# Mutating a minibinder along a Streptomyces anti-sigma factor antagonist

The surface this binder covers on its target, a Streptomyces anti-sigma factor antagonist, includes the edge of a beta sheet, a neighboring helix and a loop near the chain's end. It mixes aromatic, aliphatic and charged side chains.

Target sequence: MCADVSGFGLWDRAVEATTVLELFGEIDIEAQLVLGPAVQRIIDREAPEVVVDLRPVTFMDAGGLRLLGEVQDGVAARGGTLRLVRGTRGVMRLFRLTGLDSAFVVLDRLPPTLADGDHELALPGGP

Starting binder, 87 residues: QTFLFKQGPTIVEIRDISDDTIEVDIYVDGVLVKTANIPVSELDPNRPTTVEADVDDKGRRLRAELYAVKKPDGRPYVKEVRLVPAN

A model of the two together, with the target as the first chain:
């Protein structure tokens, strides 16, 4: 029946003064609309230093970029900083094609001090 | 701490409400149809924890299959959620 594992979501956690926000699945215009309120709530109540982990993202389009822009705006409004952990080649190609690869601070990997030890347990990705 | 997952009309939100239980909320078309409290001790990355809900008054049911683990700090981490019809 449901061989389609498409969908999207988020997971957040706090590590000292940093909020790690993990996005997963297909981050498009629907994801922007659905996740936006939750993202804003997280940014408003948690640590102002934010790292968004894009590694579990399987697809992103202009809606996903708008969501990241909303994250950046919310973090900046609190005097914080936003960093992204680079995603798949496809996701990062979108950044290059839209000219946004310099608009964000992109890390090659999640800093070890922010890892929670279970990242290697694989995120939802389907076959 | 929040886990939020949407697929089709269904949203699954998971929050740790204590060190040893999590709350799973299932929404369909924006309506809360199920709340379940699951002991963290029951989580197994190799077997799903299941939560079933009545989707509507027409007898359709939904099963959320959660693949989650307890992290070293004692908190749950959800690897995957699968949403399937239960009937």
């Amino acid at each position: 029946m449901c061989a389609d594992v498409s969908g999207f979501g988020l997971w957040d956690r706090a590590v000292e003064a940093t909020t790690v926000l993990e996005l997963f699945g297909e981050i498009d215009i629907e994801a922007q609309l659905v996740l936006g309120p939750a993202v804003q709530r997280i940014i408003d109540r948690e640590a102002p230093e934010v790292v968004v982990d894009l590694r579990p993202v399987t697809f992103m389009d202009a809606g996903g970029l708008r969501l990241l822009g909303e994250v950046q705006d919310g973090v900046a409004a609190r005097g914080g900083t936003l960093r992204l952990v680079r995603g798949t080649r496809g996701v990062m190609r979108l950044f290059r094609l839209t000219g946004l690869d310099s608009a964000f601070v992109v890390l090659d990997r999640l800093p070890p001090t922010l890892a929670d030890g279970d990242h290697e347990l694989a995120l939802p990705g389907g076959p | 701490q929040t886990f939020l997952f949407k697929q089709g009309p269904t949203i699954v939100e998971i929050r740790d409400i204590s060190d040893d239980t999590i709350e799973v909320d299932i929404y369909v078309d924006g309506v809360l149809v199920k709340t379940a409290n699951i002991p963290v001790s029951e989580l197994d990355p190799n077997r799903p924890t299941t939560v079933e809900a009545d989707v509507d008054d027409k007898g359709r049911r939904l099963r959320a299959e959660l693949y989650a683990v307890k992290k070293p700090d004692g908190r749950p981490y959800v690897k995957e959620v699968r949403l399937v019809p239960a009937n």

All structures and outcomes here are computational predictions, and none has been measured. Each step mutates the current lead, the top-ranked binder so far.

## 1. Positions 11 and 33

Problem: Binder Ile11 grazes target Val34, while Val33 has no lasting target contact. What follows from mutating isoleucine 11 to leucine and valine 33 to arginine?

Solution: The variant ranks far higher and becomes the current lead. Leu11 settles against target Val34, and binder Leu4 gains contact with target Leu35. Better hydrophobic packing along the helix may be responsible, though neither mutation is tested alone.

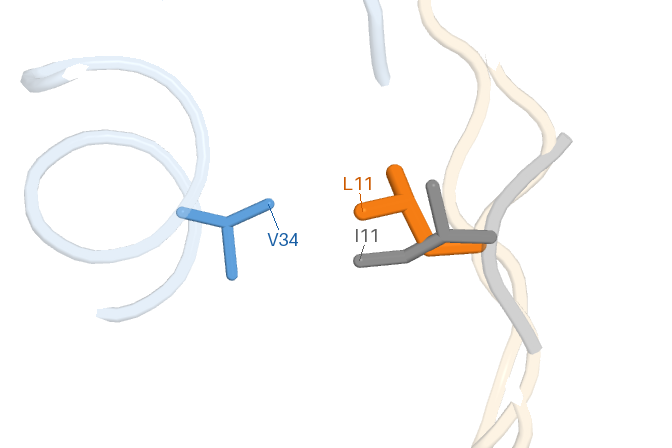
Isoleucine 11 to leucine beside target Val34, with the old side chain gray, the new one orange and the target blue. These views use one predicted model apiece and draw its polar contacts as dashes; the description keeps to bonds found in a majority of the models.

## 2. Positions 4 and 72

Problem: Leu4 touches target Leu10, Leu35 and Ala38, and Pro72 brushes target Asp118. How do leucine 4 to valine and proline 72 to lysine fare?

Solution: They outperform in silico, and both carry forward. Val4 gives up only Ala38. Lys72 hydrogen-bonds to the backbone of target Ala115 and Asp116, perhaps offsetting two salt bridges lost elsewhere. Unlike proline, lysine can donate hydrogen bonds.

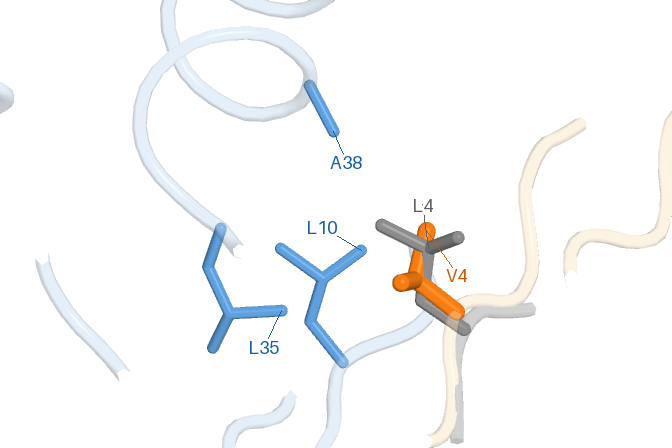
Leucine 4 to valine, with target Leu10, Leu35 and Ala38.

## 3. Positions 2 and 7

Problem: Thr2 pairs its backbone with target Asp12, and Gln7 rests on target Gly7. What about threonine 2 to arginine with glutamine 7 to methionine?

Solution: This pair ranks far lower. Those contacts persist, but Arg2 sits near target Arg41, suggesting charge repulsion. Binder Lys72 also loses its hydrogen bonds to the target loop.

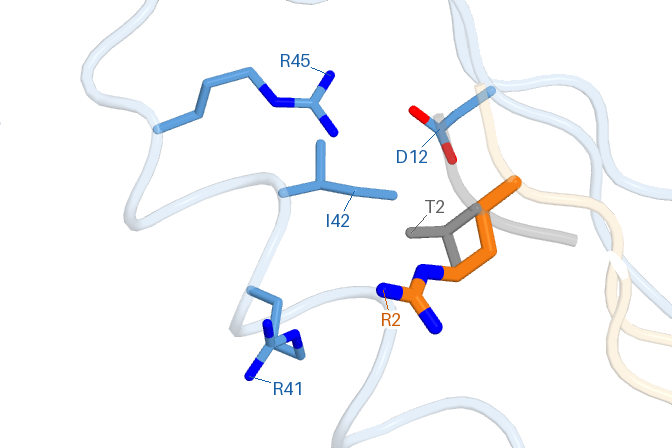
Threonine 2 to arginine, with target Asp12, Arg41, Ile42 and Arg45.

## 4. Positions 1 and 71

Problem: Gln1 skims target Trp11 and Asp12, while Lys71 lies against target Asp116. What comes of glutamine 1 to methionine and lysine 71 to glycine?

Solution: The change is computed to be favorable, and both mutations join the current lead. Neither new residue makes much contact, so the benefit may be indirect: binder Thr2, Gln7 and Val69 now meet target Ile42, Val5 and Trp11, respectively.

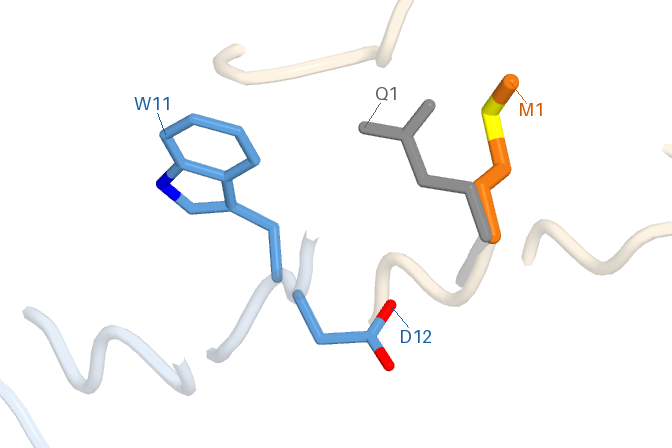
Glutamine 1 to methionine, near target Trp11 and Asp12.

## 5. Positions 3 and 77

Problem: Phe3 contacts target Trp11 and Phe24, and Tyr77 contacts target Trp11 and Arg13. Where do phenylalanine 3 to leucine and tyrosine 77 to tryptophan land?

Solution: They underperform heavily in silico. Leu3 keeps both partners, but Trp77 loses Arg13 and binder Val69 leaves Trp11. The original rings probably fit this aromatic patch more closely.

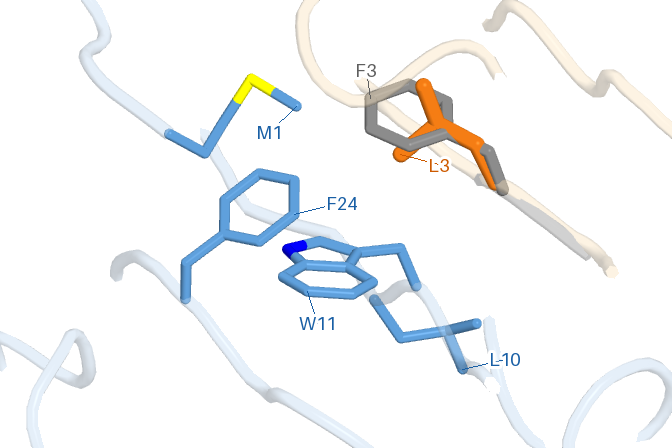
Phenylalanine 3 to leucine, with target Leu10, Trp11 and Phe24.

## 6. Positions 73 and 79

Problem: Asp73 grazes target Ala14, while Lys79 lies on target Trp11 and forms a salt bridge with target Asp116. What do aspartate 73 to valine and lysine 79 to arginine do?

Solution: The design ranks lower. Val73 finds no stable partner, and Arg79 keeps Trp11 but switches its salt bridge to target Glu22. The placement of this positive charge may matter.

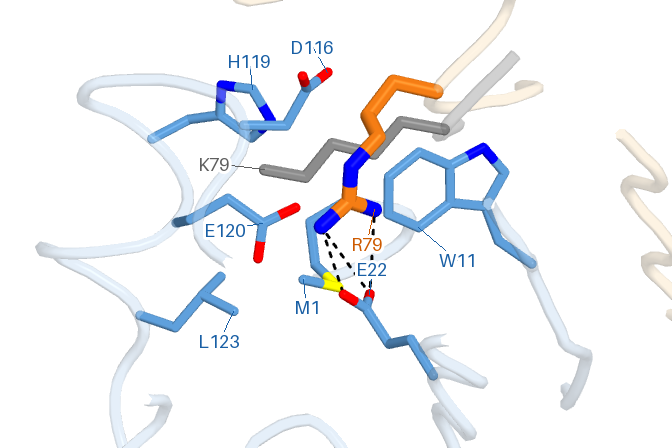
Lysine 79 to arginine, with target Trp11, Glu22 and Asp116.

## 7. Positions 6 and 77

Problem: Lys6 touches target Phe8 and Val34 and pairs with target Glu30, while Tyr77 spans target Trp11 and Arg13. How about lysine 6 to phenylalanine and tyrosine 77 to isoleucine?

Solution: The result is computed to be unfavorable. Phe6 reaches the same residues but cannot form the salt bridge, Ile77 misses Arg13, and the binder shifts. Either loss could contribute.

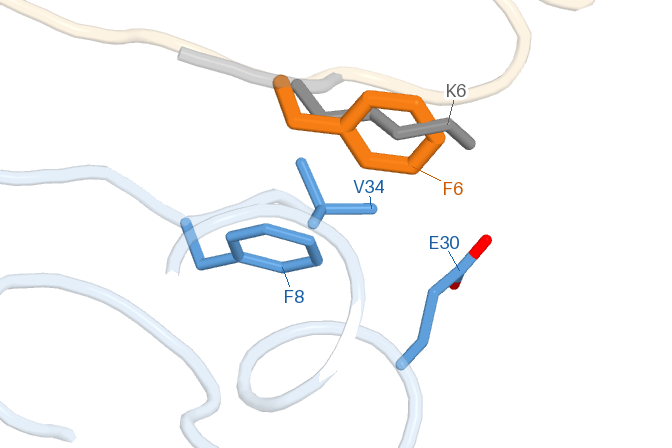
Lysine 6 to phenylalanine, with target Phe8, Glu30 and Val34.

## 8. Positions 58 and 86

Problem: Neither of these binder loop positions consistently touches the target. Does mutating lysine 58 to glycine and alanine 86 to leucine matter?

Solution: The ranking is essentially unchanged, and the current lead stays. Neither replacement engages the target. Binder Thr2 loses a hydrogen bond to target Arg45, apparently at little cost.

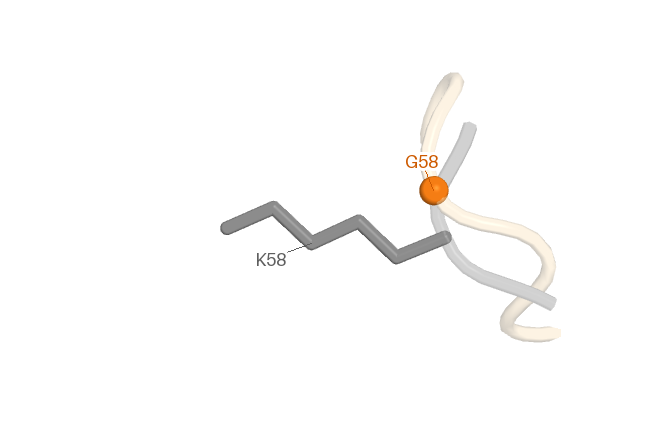
Lysine 58 to glycine, with no target residue close enough to draw.

## 9. Positions 2 and 4

Problem: Thr2 meets target Asp12, Ile42 and Arg45, and Val4 meets target Leu10 and Leu35. What happens with threonine 2 to methionine and valine 4 to phenylalanine?

Solution: The variant underperforms in silico. Backbone pairing survives, but Met2 loses the hydrogen bond to Arg45, and Phe4 trades Leu35 for target Ala38. The ring may be too bulky between strand and helix.

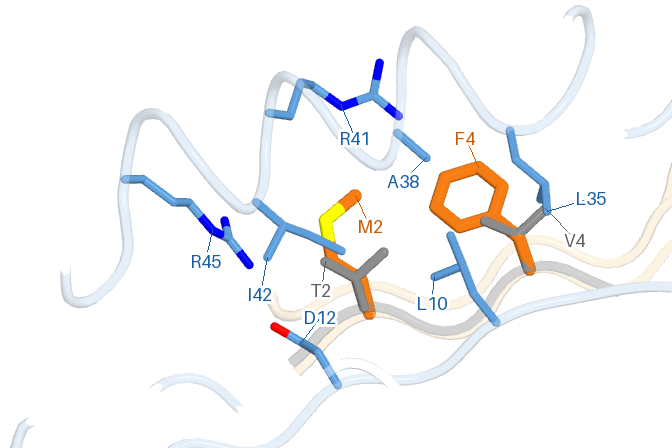
Threonine 2 to methionine and valine 4 to phenylalanine, with target Leu10, Leu35, Ala38, Ile42 and Arg45.

## 10. Positions 4 and 8

Problem: Val4 sits against target Leu10 and Leu35, while Gly8 brushes target Val5 and Ser6. How do valine 4 to methionine and glycine 8 to aspartate compare?

Solution: They rank lower. Met4 adds target Ala38, but binder Thr2 loses target Ile42 and Arg45 contacts, and Asp8 approaches target Glu30. Crowding and repulsion between acids are both plausible causes.

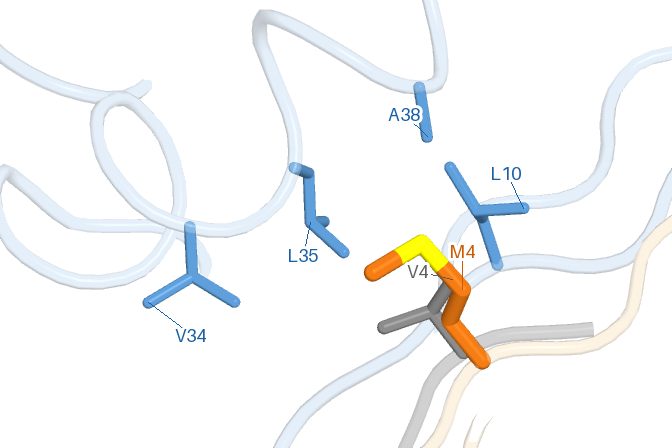
Valine 4 to methionine, with target Leu10, Val34, Leu35 and Ala38.

## 11. Positions 69 and 70

Problem: Val69 rests on target Trp11 and Asp116, and Lys70 skims target Asp116 and Gly117. What follows valine 69 to alanine and lysine 70 to tyrosine?

Solution: Computation finds the pair unfavorable. Ala69 loses both contacts, Tyr70 only grazes the target loop, and the binder repositions. Alanine is probably too short to reach Trp11.

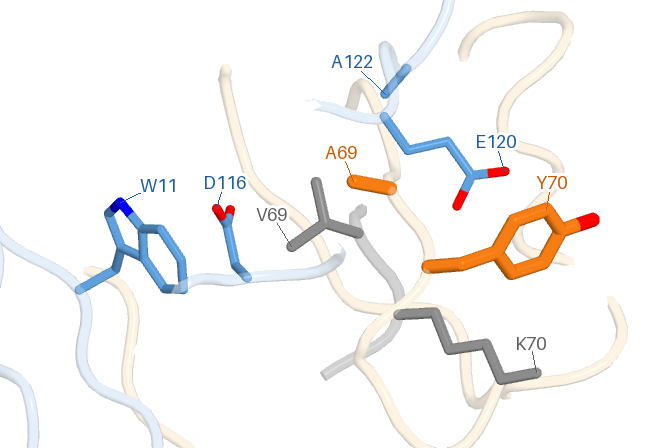
Valine 69 to alanine and lysine 70 to tyrosine, with target Trp11, Asp116 and Glu120.

## 12. Positions 69 and 79

Problem: Val69 and Lys79 both engage target Trp11 and Asp116. What is the effect of valine 69 to isoleucine and lysine 79 to glycine?

Solution: The design ranks much lower. Ile69 moves to target His119, and Gly79 has no side chain to offer. Losing two Trp11 contacts and a salt bridge likely explains the drop.

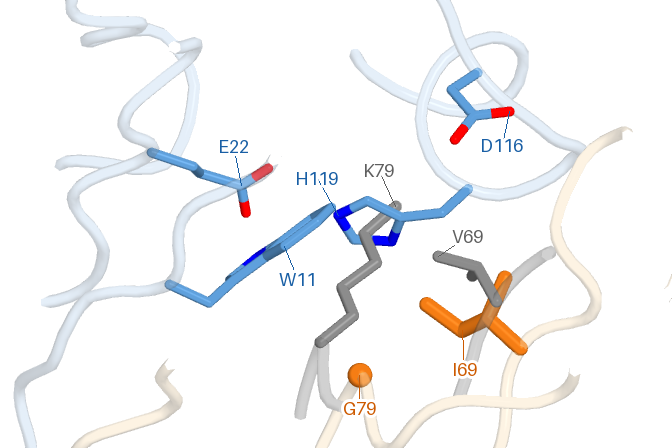
Valine 69 to isoleucine and lysine 79 to glycine, with target Trp11, Asp116 and His119.

## 13. Positions 3 and 7

Problem: Phe3 lies against target Trp11 and Phe24, and Gln7 hydrogen-bonds to the backbone of target Val5. How do phenylalanine 3 to leucine and glutamine 7 to isoleucine perform?

Solution: In silico, they underperform. Both keep their packing partners, but Ile7 lacks the hydrogen bond and the binder shifts. As in step 5, binder Val69 leaves Trp11, hinting that Leu3 unsettles this patch.

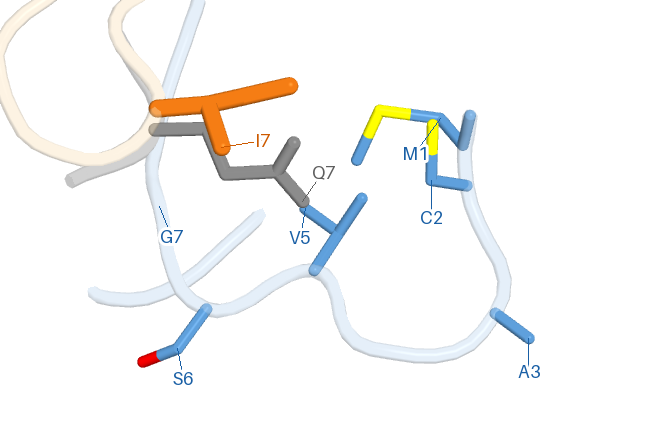
Glutamine 7 to isoleucine, with target Val5, Ser6 and Gly7.

## 14. Positions 2 and 3

Problem: Thr2 touches target Asp12, Ile42 and Arg45, while Phe3 covers target Trp11 and Phe24. What about threonine 2 to asparagine with phenylalanine 3 to arginine?

Solution: This is computed to be strongly unfavorable. Asn2 adds a hydrogen bond to Asp12 but releases the helix, and Arg3 loses Phe24. A charged side chain probably suits the aromatic patch poorly.

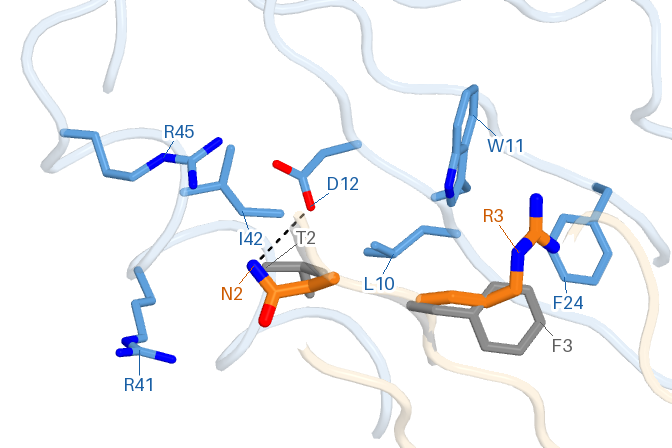
Threonine 2 to asparagine and phenylalanine 3 to arginine, with target Trp11, Asp12, Phe24 and Ile42.

## 15. Positions 6 and 83

Problem: Lys6 engages target Phe8, Glu30 and Val34, whereas Leu83 has no regular target partner. Where do lysine 6 to methionine and leucine 83 to aspartate rank?

Solution: They rank far lower. Met6 retains only Phe8, and the binder moves. The missing salt bridge may hurt, and Asp83, though off the interface, could destabilize the binder's own sheet.

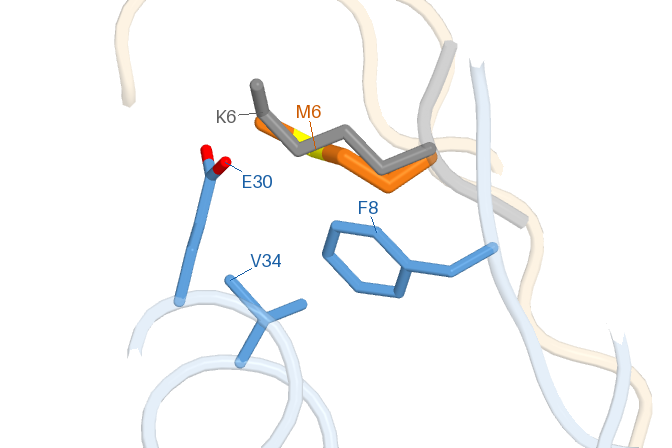
Lysine 6 to methionine, with target Phe8, Glu30 and Val34.

## 16. Positions 2 and 5

Problem: Thr2 contacts target Asp12, Ile42 and Arg45, and Phe5 leans on target Phe24. What results from threonine 2 to methionine and phenylalanine 5 to methionine?

Solution: The variant ranks about level and is not kept. Met2 exchanges Arg45 for target Ala38 and Arg41, while Met5 holds Phe24. Methionine seems tolerable at both positions, pointing to Phe4 as the likelier liability in step 9.

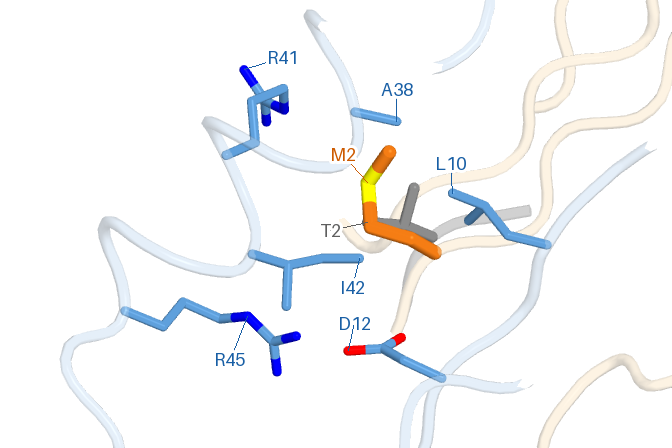
Threonine 2 to methionine, with target Asp12, Ala38, Arg41 and Ile42.

## What this target wants

The best design comes from step 4 and ranks far higher than the start. It carries Met1, Val4, Leu11, Arg33, Gly71 and Lys72.

Final sequence: MTFVFKQGPTLVEIRDISDDTIEVDIYVDGVLRKTANIPVSELDPNRPTTVEADVDDKGRRLRAELYAVKGKDGRPYVKEVRLVPAN

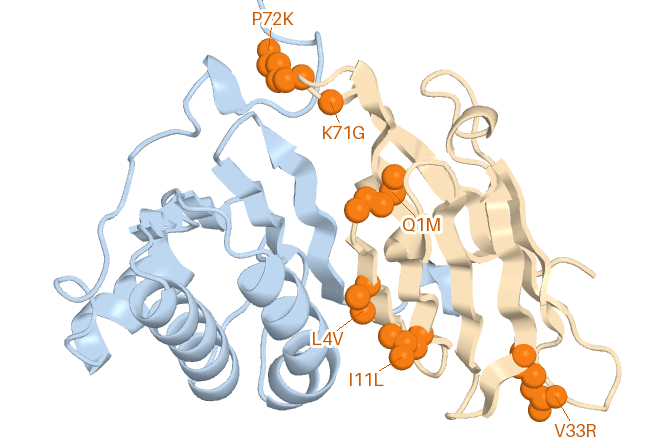
The final complex, with the target pale blue, the binder pale orange and side chains that differ from the start as orange spheres.

The predictions favor a binder strand whose positions 2, 4 and 6 pair backbone to backbone with target Asp12, Leu10 and Phe8. Along it, they prefer threonine or possibly methionine at 2, compact valine at 4, lysine at 6 for target Glu30, and a hydrogen-bonding glutamine at 7.

Around target Trp11, they favor aromatic Phe3 and Tyr77, hydrophobic Val69, and Lys79, which also pairs with target Asp116. A hydrophobic residue at 5 covers target Phe24, and Lys72 rests against target Val15 and Ala115.

Because mutations come in pairs, these individual preferences remain inferences. The predictions argue against positive charge near target Arg41, negative charge near target Glu30, bulky side chains at binder position 4, and replacements that thin out the packing around target Trp11.